The target is the DUF7738 domain-containing protein from Flavobacteriaceae.

Target sequence: MGIFDFRDPSKRKKQSTPISVECTATEIFLNNTSISFPTNYTVLKNILGEASRIEPIKNTNNKVYLWDDFGIYCSTANPDKMLMLLLVEDNRYGLGHQPLKNFEGNVSIDGKPMAENIQNVDIDRPYMIRSIIKEQKQVAIAIGWNPGV

Starting binder, the first parent sequence: MSEEYREEIEDLLDLAFSVYQQIIRYLVLLPPDDPLYKKARRYYKRYVELYKRFKNDPDVDPEELIAELEEVLEKFKRVLRRLIKRQNEENQ

Co-folded model of the target and the binder:
């Protein structure tokens, strides 16, 4: 075995680039791609790659898509619409779904890194972003659809 | 504010948000001028104001905040029940 195994793609796991979420006054960029909500799996797949798990929701036509290595999940509504993406920073406090790893990507708002205990629930943006707090700790970030006014 | 109050407020915020997540699954199918759409938006605005008060106002009265969050939660539940009932009637 050589020092570097460049000839076997399965052994050279793609280096995990941190997931980047940039929120401006008008847009969310996921890995430098502008996204809007509602979205769909094709859009998210082109940005994040294939979901690691897809789980049906009993008694509905809806599914949960999980990117376990990124700590990200979302569920569908009206079977193919995704209204919200959950970035689960502490999967012990999951909101009904538990990615296998915690989200460790970067989130910025208006050019500044999102700090723990972010208190931005924005009624004035064309999207939603919310910190989910348990035991005085941010355990997840939700980004998604802000129904219009 | 005591740790017991903080935990209770955090639980209420989480529960109200989870009910709102269910509500928006119906709103995506509605025109914005639907009365239930408008109510959901108004109650969500109130939820956001309460959330910001919890996070930003060191002088907030925790018992007052709890009572106001419980009221928003009940309003969310009422909207959701009406949305579910309307959908069930349309599926008959």
């Amino acid at each position: 075995m050589g020092i570097f195994d460049f000839r076997d793609p399965s052994k050279r796991k793609k280096q995990s680039t941190p997931i980047s979420v940039e929120c401006t006054a008008t847009e969310i960029f996921l890995n430098n791609t502008s996204i809007s909500f509602p979205t769909n799996y094709t859009v998210l797949k082109n940005i994040l790659g294939e979901a690691s798990r897809i789980e049906p929701i009993k008694n509905t036509n809806n599914k949960v898509y999980l990117w376990d290595d990124f700590g990200i999940y979302c569920s569908t509504a009206n079977p193919d619409k995704m209204l919200m993406l959950l970035l689960v920073e502490d999967n012990r406090y999951g909101l009904g779904h538990q990615p296998l790893k915690n989200f460790e990507g970067n989130v910025s708002i208006d050019g500044k890194p999102m700090a723990e205990n972010i208190q931005n629930v924005d009624i004035d943006r064309p999207y939603m972003i919310r910190s989910i707090i348990k035991e005085q700790k941010q355990v997840a970030i939700a980004i998604g659809w802000n129904p219009g006014v | 504010m005591s740790e017991e109050y903080r935990e209770e407020i955090e639980d209420l915020l989480d529960l109200a948000f989870s009910v709102y997540q269910q509500i928006i699954r119906y709103l995506v199918l509605l025109p914005p001028d639907d009365p239930l759409y408008k109510k959901a938006r108004r109650y969500y605005k109130r939820y956001v104001e309460l959330y910001k008060r919890f996070k930003n106002d060191p002088d907030v009265d925790p018992e007052e905040l709890i009572a106001e969050l419980e009221e928003v939660l009940e309003k969310f539940k009422r909207v959701l029940r009406r949305l579910i009932k309307r959908q069930n009637e349309e599926n008959q």

Every structure and every binding effect described here is computed, not measured in a laboratory.

The first step pairs I24T with R25E on helix 1 of the binder. Ile24 packs against the target's Leu83 and Trp145, while Arg25 hydrogen-bonds to Ser75 and to the backbone of Thr76 and rests on Ala77. Under I24T and R25E, the predicted affinity of this binder moves sharply downward. The model finds no reliable placement for the variant, so its new contacts cannot be read. One likely factor is that glutamate reverses the charge of the arginine that made those hydrogen bonds. Neither mutation is kept.

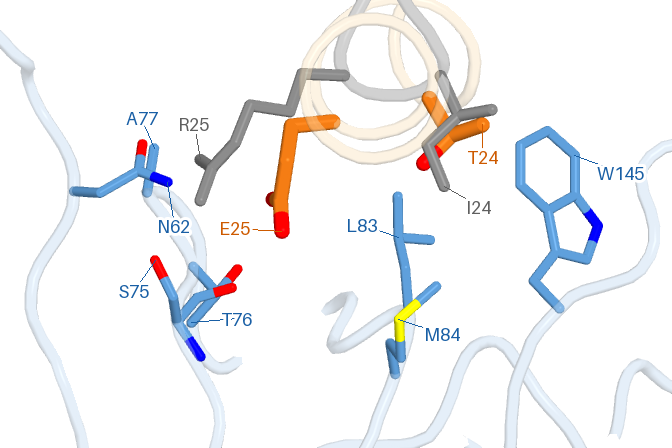
I24T and R25E near the target's Ser75, Thr76, Leu83 and Trp145, with old side chains in gray, new ones in orange and target residues in blue. These views use one predicted model apiece and draw its polar contacts as dashes; only those that persist from model to model count as bonds in the text.

The next step combines Y20W and L27K, also on helix 1. Tyr20 only grazes the target's Pro147; Leu27 packs on Trp145 and Pro147. Here is the call for Y20W with L27K: predicted binding is far down. Again the pose is too uncertain to show what the new residues touch. A charged lysine is probably a poor replacement for leucine beside a tryptophan and a proline, though the pair was tested together. The parent sequence is unchanged.

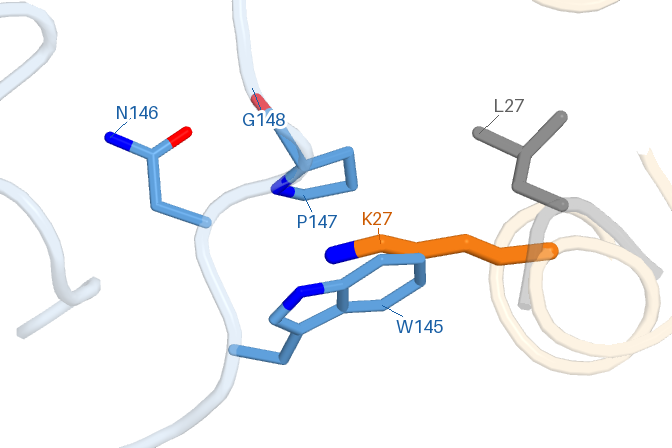
L27K, laid onto the earlier design's pose, beside the target's Trp145 and Pro147.

Now I24V trims Ile24 slightly, and Y37R replaces a helix 2 tyrosine that packs on the target's Pro147 and hydrogen-bonds to the backbone of Gly148. In the I24V and Y37R variant, the predicted interaction with the target is greatly weakened. No trustworthy pose emerges. Since I24V is a mild change, the swap of an aromatic ring for a charged chain may matter more, but nothing here separates the two. Both are dropped.

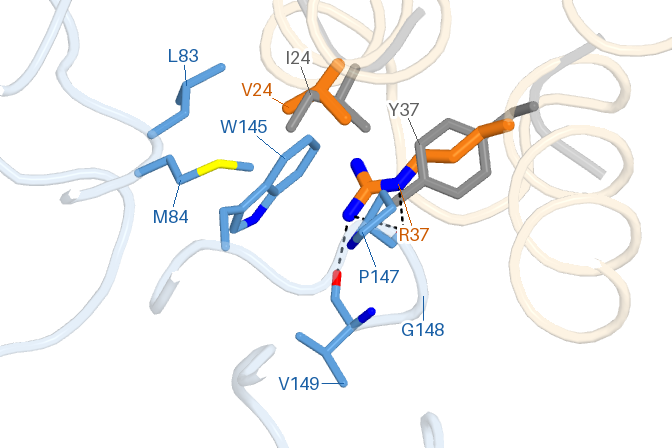
I24V and Y37R near the target's Leu83, Trp145, Pro147 and Gly148.

Position 27 returns with L27Y, joined by K55N on helix 2. Leu27 still sits against the target's Trp145 and Pro147, and Lys55 lies along Gln119. With L27Y and K55N in place, the binder is predicted to underperform the parent sequence by a wide margin. The variant's placement is unresolved. Tyrosine is bulkier than leucine and carries a polar hydroxyl, either of which could disturb this contact. The parent sequence stands.

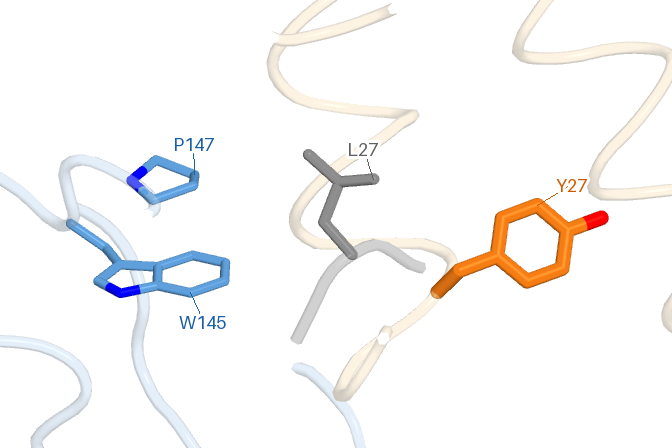
L27Y, laid onto the earlier design's pose, beside the target's Trp145 and Pro147.

The following step makes L29Y near the end of helix 1 and K55V on helix 2. Leu29 packs on the target's Asn78, and Lys55 on Gln119. In comparison to the parent sequence, the binder carrying L29Y and K55V shows a large predicted gain in affinity for the target. Tyr29 now packs on Ala77 and hydrogen-bonds to Asn78, while Val55 keeps its contact with Gln119. Tyrosine plausibly helps by offering both a ring and a polar group, although K55V may contribute too. Both mutations enter the parent sequence.

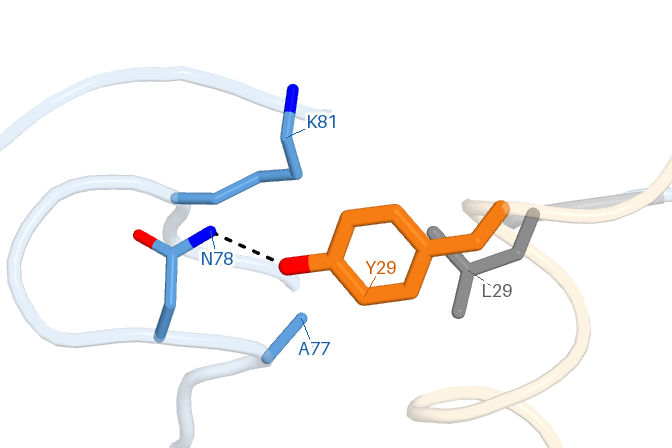
L29Y beside the target's Ala77, Asn78 and Lys81.

On this new parent, L27F is tried with Y47K. Leu27 packs on the target's Trp145 and Pro147; Tyr47, on helix 2, packs on Arg130. Our model estimates that L27F and Y47K together strongly diminish binding. The pose is not dependable enough to list new contacts. Lysine at 47 would bring a positive charge towards the positively charged Arg130, a likely problem, but the share owed to L27F is unknown. Neither is carried forward.

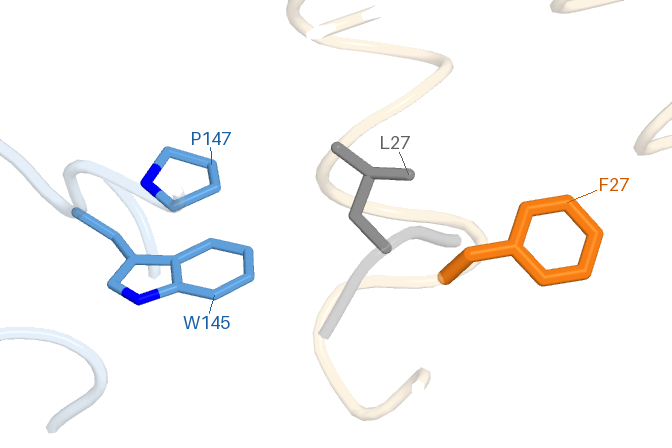
L27F, laid onto the earlier design's pose, beside the target's Trp145 and Pro147.

Next come Q21S and Y51R. Gln21 packs on the target's Met84. Tyr51 packs on Arg130 and Ile133 and hydrogen-bonds to the backbone of Ser131. Under Q21S and Y51R, the predicted affinity of this binder moves downward. Ser21 hardly reaches Met84. Arg51 keeps the Ser131 hydrogen bond and gains a salt bridge with Asp122, but it also lies close to Arg130, and that repulsion may offset the gain. The parent sequence is retained.

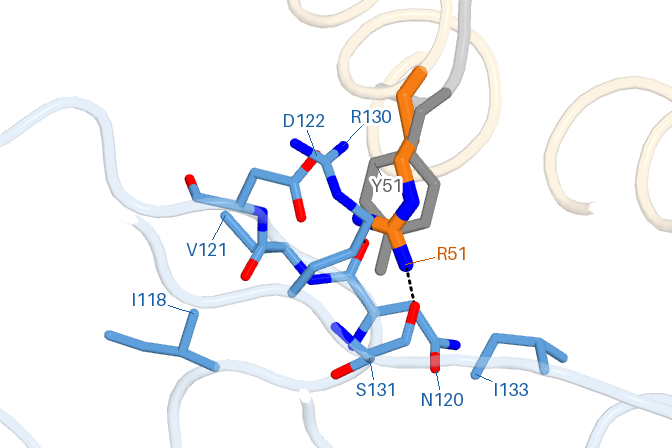
Y51R near the target's Asp122, Arg130 and Ser131.

R25Y and Y47Q follow. Arg25 hydrogen-bonds to the backbone of the target's Thr76 and packs on Ala77 and Leu83; Tyr47 packs on Arg130. Here is the call for R25Y with Y47Q: predicted binding is down. Tyr25 touches Asn62 and Leu83 but loses the Thr76 hydrogen bond, while Gln47 hydrogen-bonds to Arg130. Nearby, Tyr29 also loses its hydrogen bond to Asn78. Fewer polar contacts around position 25 are a reasonable suspect. Both mutations are left out.

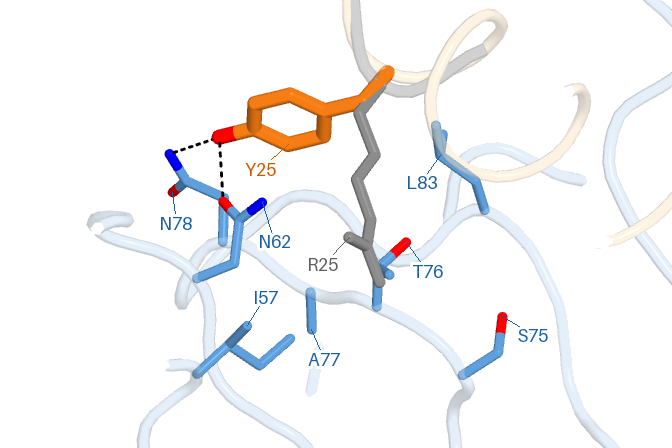
R25Y near the target's Asn62, Thr76, Ala77 and Leu83.

The step after that joins L27M and Y29F. Leu27 packs on the target's Trp145 and Pro147, and Tyr29 packs on Ala77 and hydrogen-bonds to Asn78. In the L27M and Y29F variant, the interaction with the target is predicted to be weakened. Met27 keeps both of its partners. Phe29 packs on Ala77 and Lys81 but, lacking a hydroxyl, gives up the hydrogen bond to Asn78, which may explain part of the loss. The parent sequence does not change.

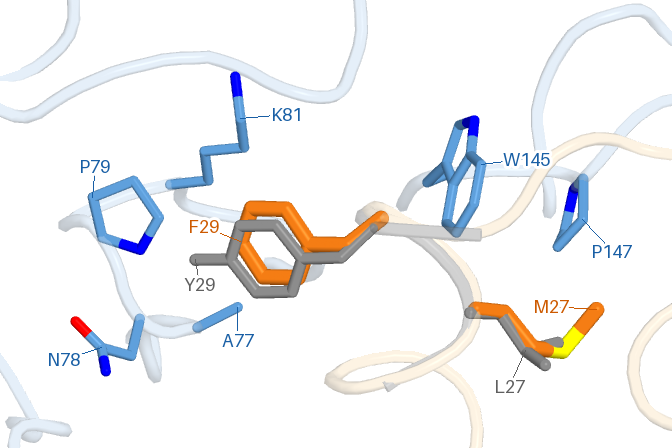
L27M and Y29F near the target's Ala77, Asn78, Lys81, Trp145 and Pro147.

R6K and D11K move to the start of helix 1. Arg6 packs on the target's Gln136, and Asp11 forms a salt bridge with Lys134. With R6K and D11K in place, the binder is predicted to underperform the parent sequence. Lys6 still packs on Gln136 and adds a hydrogen bond to it, but Lys11 holds no steady contact. Placing a positive charge where a negative one had paired with Lys134 is the likelier fault. Both are discarded.

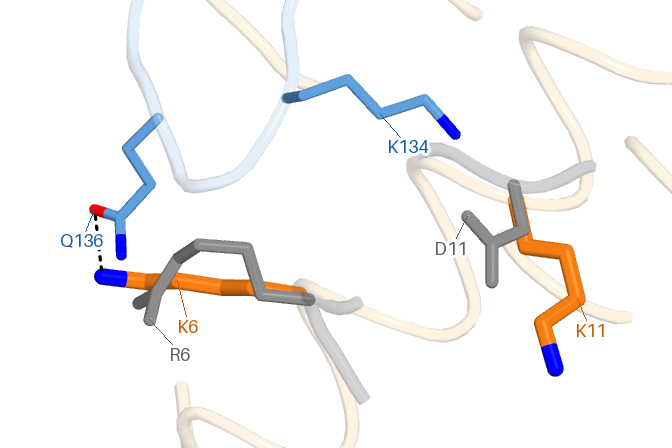
R6K and D11K near the target's Lys134 and Gln136.

Y29F reappears, this time with Y37W. Tyr29 has its contact with the target's Ala77 and its hydrogen bond to Asn78; Tyr37 packs on Pro147 and hydrogen-bonds to that residue's backbone. In comparison to the parent sequence, the binder carrying Y29F and Y37W shows a predicted loss of affinity for the target. Phe29 packs on Ala77, Asn78 and Lys81, and Trp37 on Trp145 and Pro147. Packing is ample, yet both tyrosines' hydrogen bonds are gone, a plausible cause. The parent sequence keeps its tyrosines.

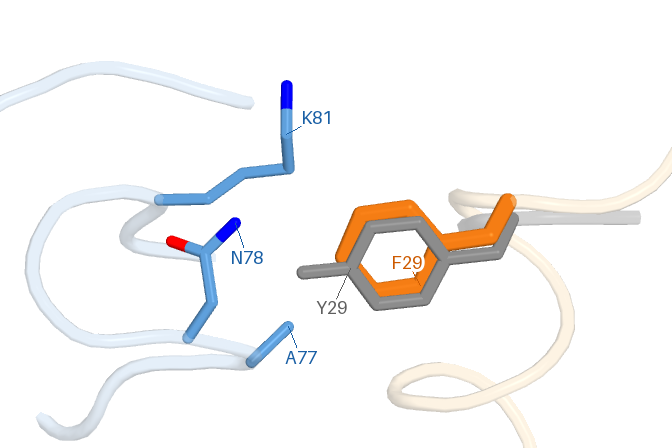
Y29F beside the target's Ala77, Asn78 and Lys81.

On helix 2, Y44F is combined with Y51H. Tyr44 makes only faint contact with the target's Ile123, Met128 and Arg130, whereas Tyr51 packs on Arg130 and Ile133 and hydrogen-bonds to the backbone of Ser131. Our model estimates that Y44F and Y51H together diminish binding. Phe44 packs on Ile123 and Met128, but His51 retains only a contact with Val121. The smaller histidine ring probably cannot replace what tyrosine provided. Neither mutation is adopted.

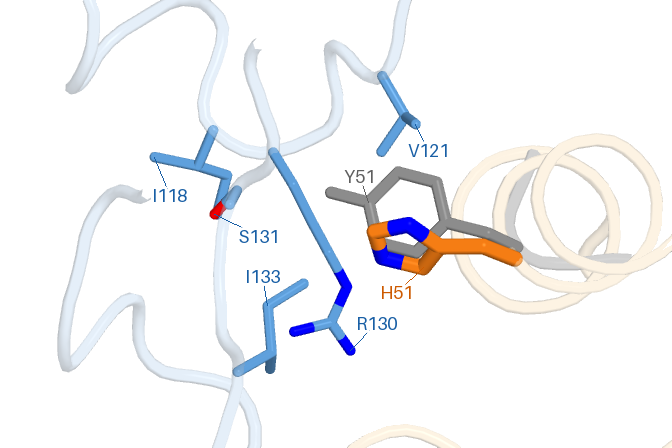
Y51H near the target's Val121, Arg130, Ser131 and Ile133.

Q21I and R41W are next. Gln21 packs on the target's Met84; Arg41, on helix 2, packs on Gly148 and hydrogen-bonds to its backbone. Under Q21I and R41W, the predicted affinity of this binder moves upward. Ile21 still packs on Met84, and Trp41 spreads over Ile123, Pro147 and Gly148. More nonpolar surface against nonpolar neighbors probably helps, though the two effects are not separated. Both mutations join L29Y and K55V in the parent sequence.

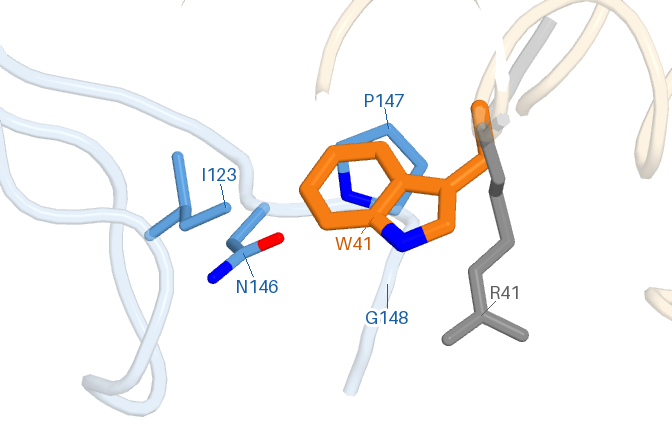
R41W beside the target's Ile123, Pro147 and Gly148.

From this parent, R6N is paired with K45P. Arg6 packs on the target's Gln136, and Lys45 on Ile123. Here is the call for R6N with K45P: predicted binding is down. Asn6 packs on and hydrogen-bonds to Gln136, and Pro45 still meets Ile123, so the direct contacts do not explain the drop. Proline is generally a poor fit within a helix, which may be the cost. Both are rejected.

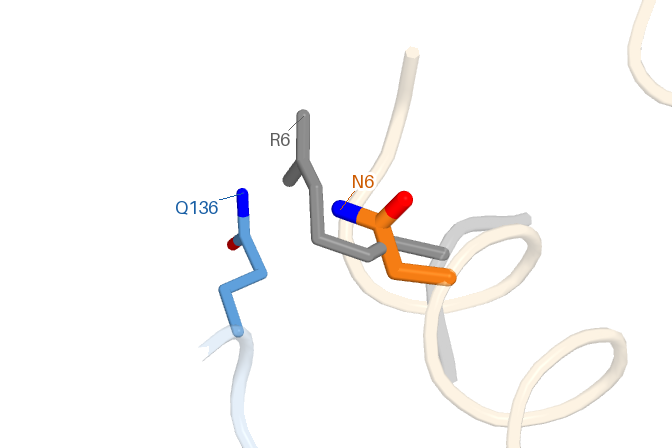
R6N beside the target's Gln136.

F17A and K52Y come together next. Phe17 packs on the target's Met84, Leu95, Arg130 and Ala142; Lys52 packs on Val121. In the F17A and K52Y variant, the interaction with the target is predicted to be weakened. Ala17 just brushes Arg130, and Tyr52 has no lasting contact. Losing the large phenylalanine side chain likely leaves much of this surface uncovered. The parent sequence remains as it was.

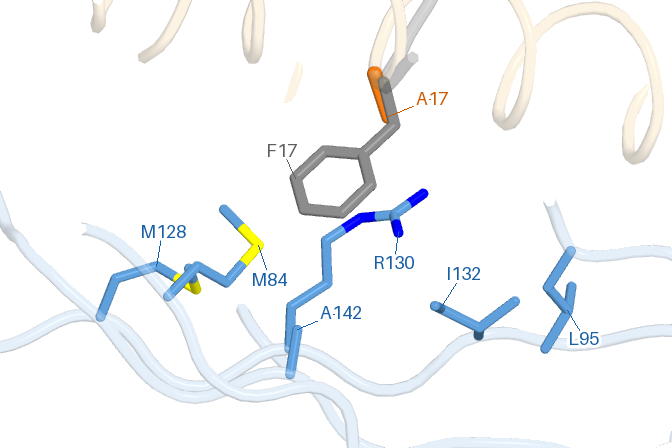
F17A near the target's Met84, Leu95, Arg130 and Ala142.

L13F and Y20R change two residues with little role at the interface: Leu13 has no steady target contact, and Tyr20 merely grazes Pro147. With L13F and Y20R in place, the binder is predicted to underperform the parent sequence by a wide margin. Phe13 just reaches Arg130, and Arg20 grazes Pro147 as before. A few contacts vanish elsewhere, including Tyr51 against Arg130, but they do not account clearly for so large a fall. Neither mutation is kept.

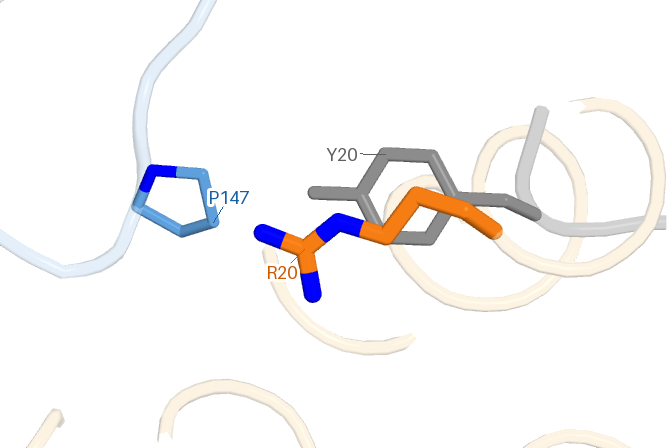
Y20R beside the target's Pro147.

D14N on helix 1 is joined by P32K in the loop between the helices. Asp14 packs on the target's Leu95 and forms a salt bridge with Lys134; Pro32 has no steady contact. In comparison to the parent sequence, the binder carrying D14N and P32K shows a predicted gain in affinity for the target. Asn14 gives up the salt bridge, keeps Leu95 and hydrogen-bonds to the backbone of Ile133. Lys32 hydrogen-bonds to the backbone of Val149. These new polar contacts may outweigh the lost charge pair. Both mutations are accepted.

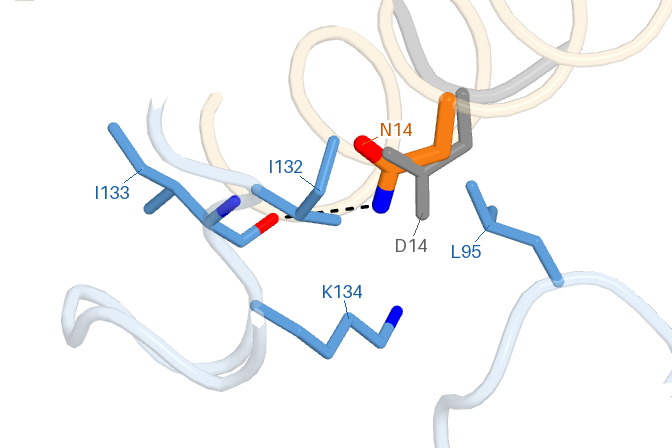
D14N near the target's Leu95, Ile133 and Lys134.

The last parent sequence is the overall best, predicted to bind far better than the start, and it carries D14N, Q21I, L29Y, P32K, R41W and K55V.

Final binder sequence: MSEEYREEIEDLLNLAFSVYIQIIRYLVYLPKDDPLYKKAWRYYKRYVELYKRFVNDPDVDPEELIAELEEVLEKFKRVLRRLIKRQNEENQ

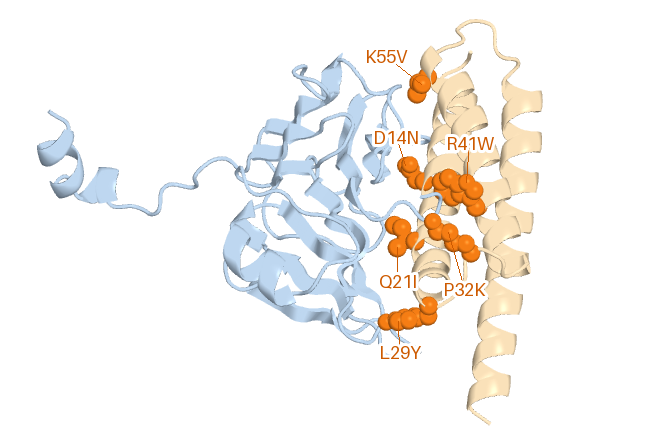
The whole final complex, with the target in pale blue, the binder in pale orange and the side chains that differ from the start as orange spheres.

Taken together, the predictions favor a binder whose first helix lays nonpolar side chains over the target. Phe17 and Ile21 cover Met84, with Phe17 reaching on to Leu95 and Ala142, while Ile24, Leu27 and Val28 meet Leu83 and Trp145. Leucine looks best at 27: lysine, tyrosine, phenylalanine and methionine all appear in losing pairs, so being nonpolar is not enough there, though no test isolates the position. Trp41 adds cover over Pro147 and Gly148.

Polar groups matter around that core. Tyrosine seems to suit position 29, where it can both pack and hydrogen-bond near Asn78; phenylalanine appears in two losing pairs. Arg25 reaches Ser75 and Thr76, Asn14 the backbone of Ile133, and Lys32 that of Val149. Tyrosines at 37, 47 and 51 are also favored over the replacements tried, again only in pairs.

Charge needs care. Glu10 and Asp11 suit Lys134, so a positive side chain at 11 is best avoided, as is added positive charge beside Arg130. Also unpromising are a small residue at 17 and proline at 45. Finally, L13F with Y20R is a reminder that positions with few contacts are not automatically safe to change.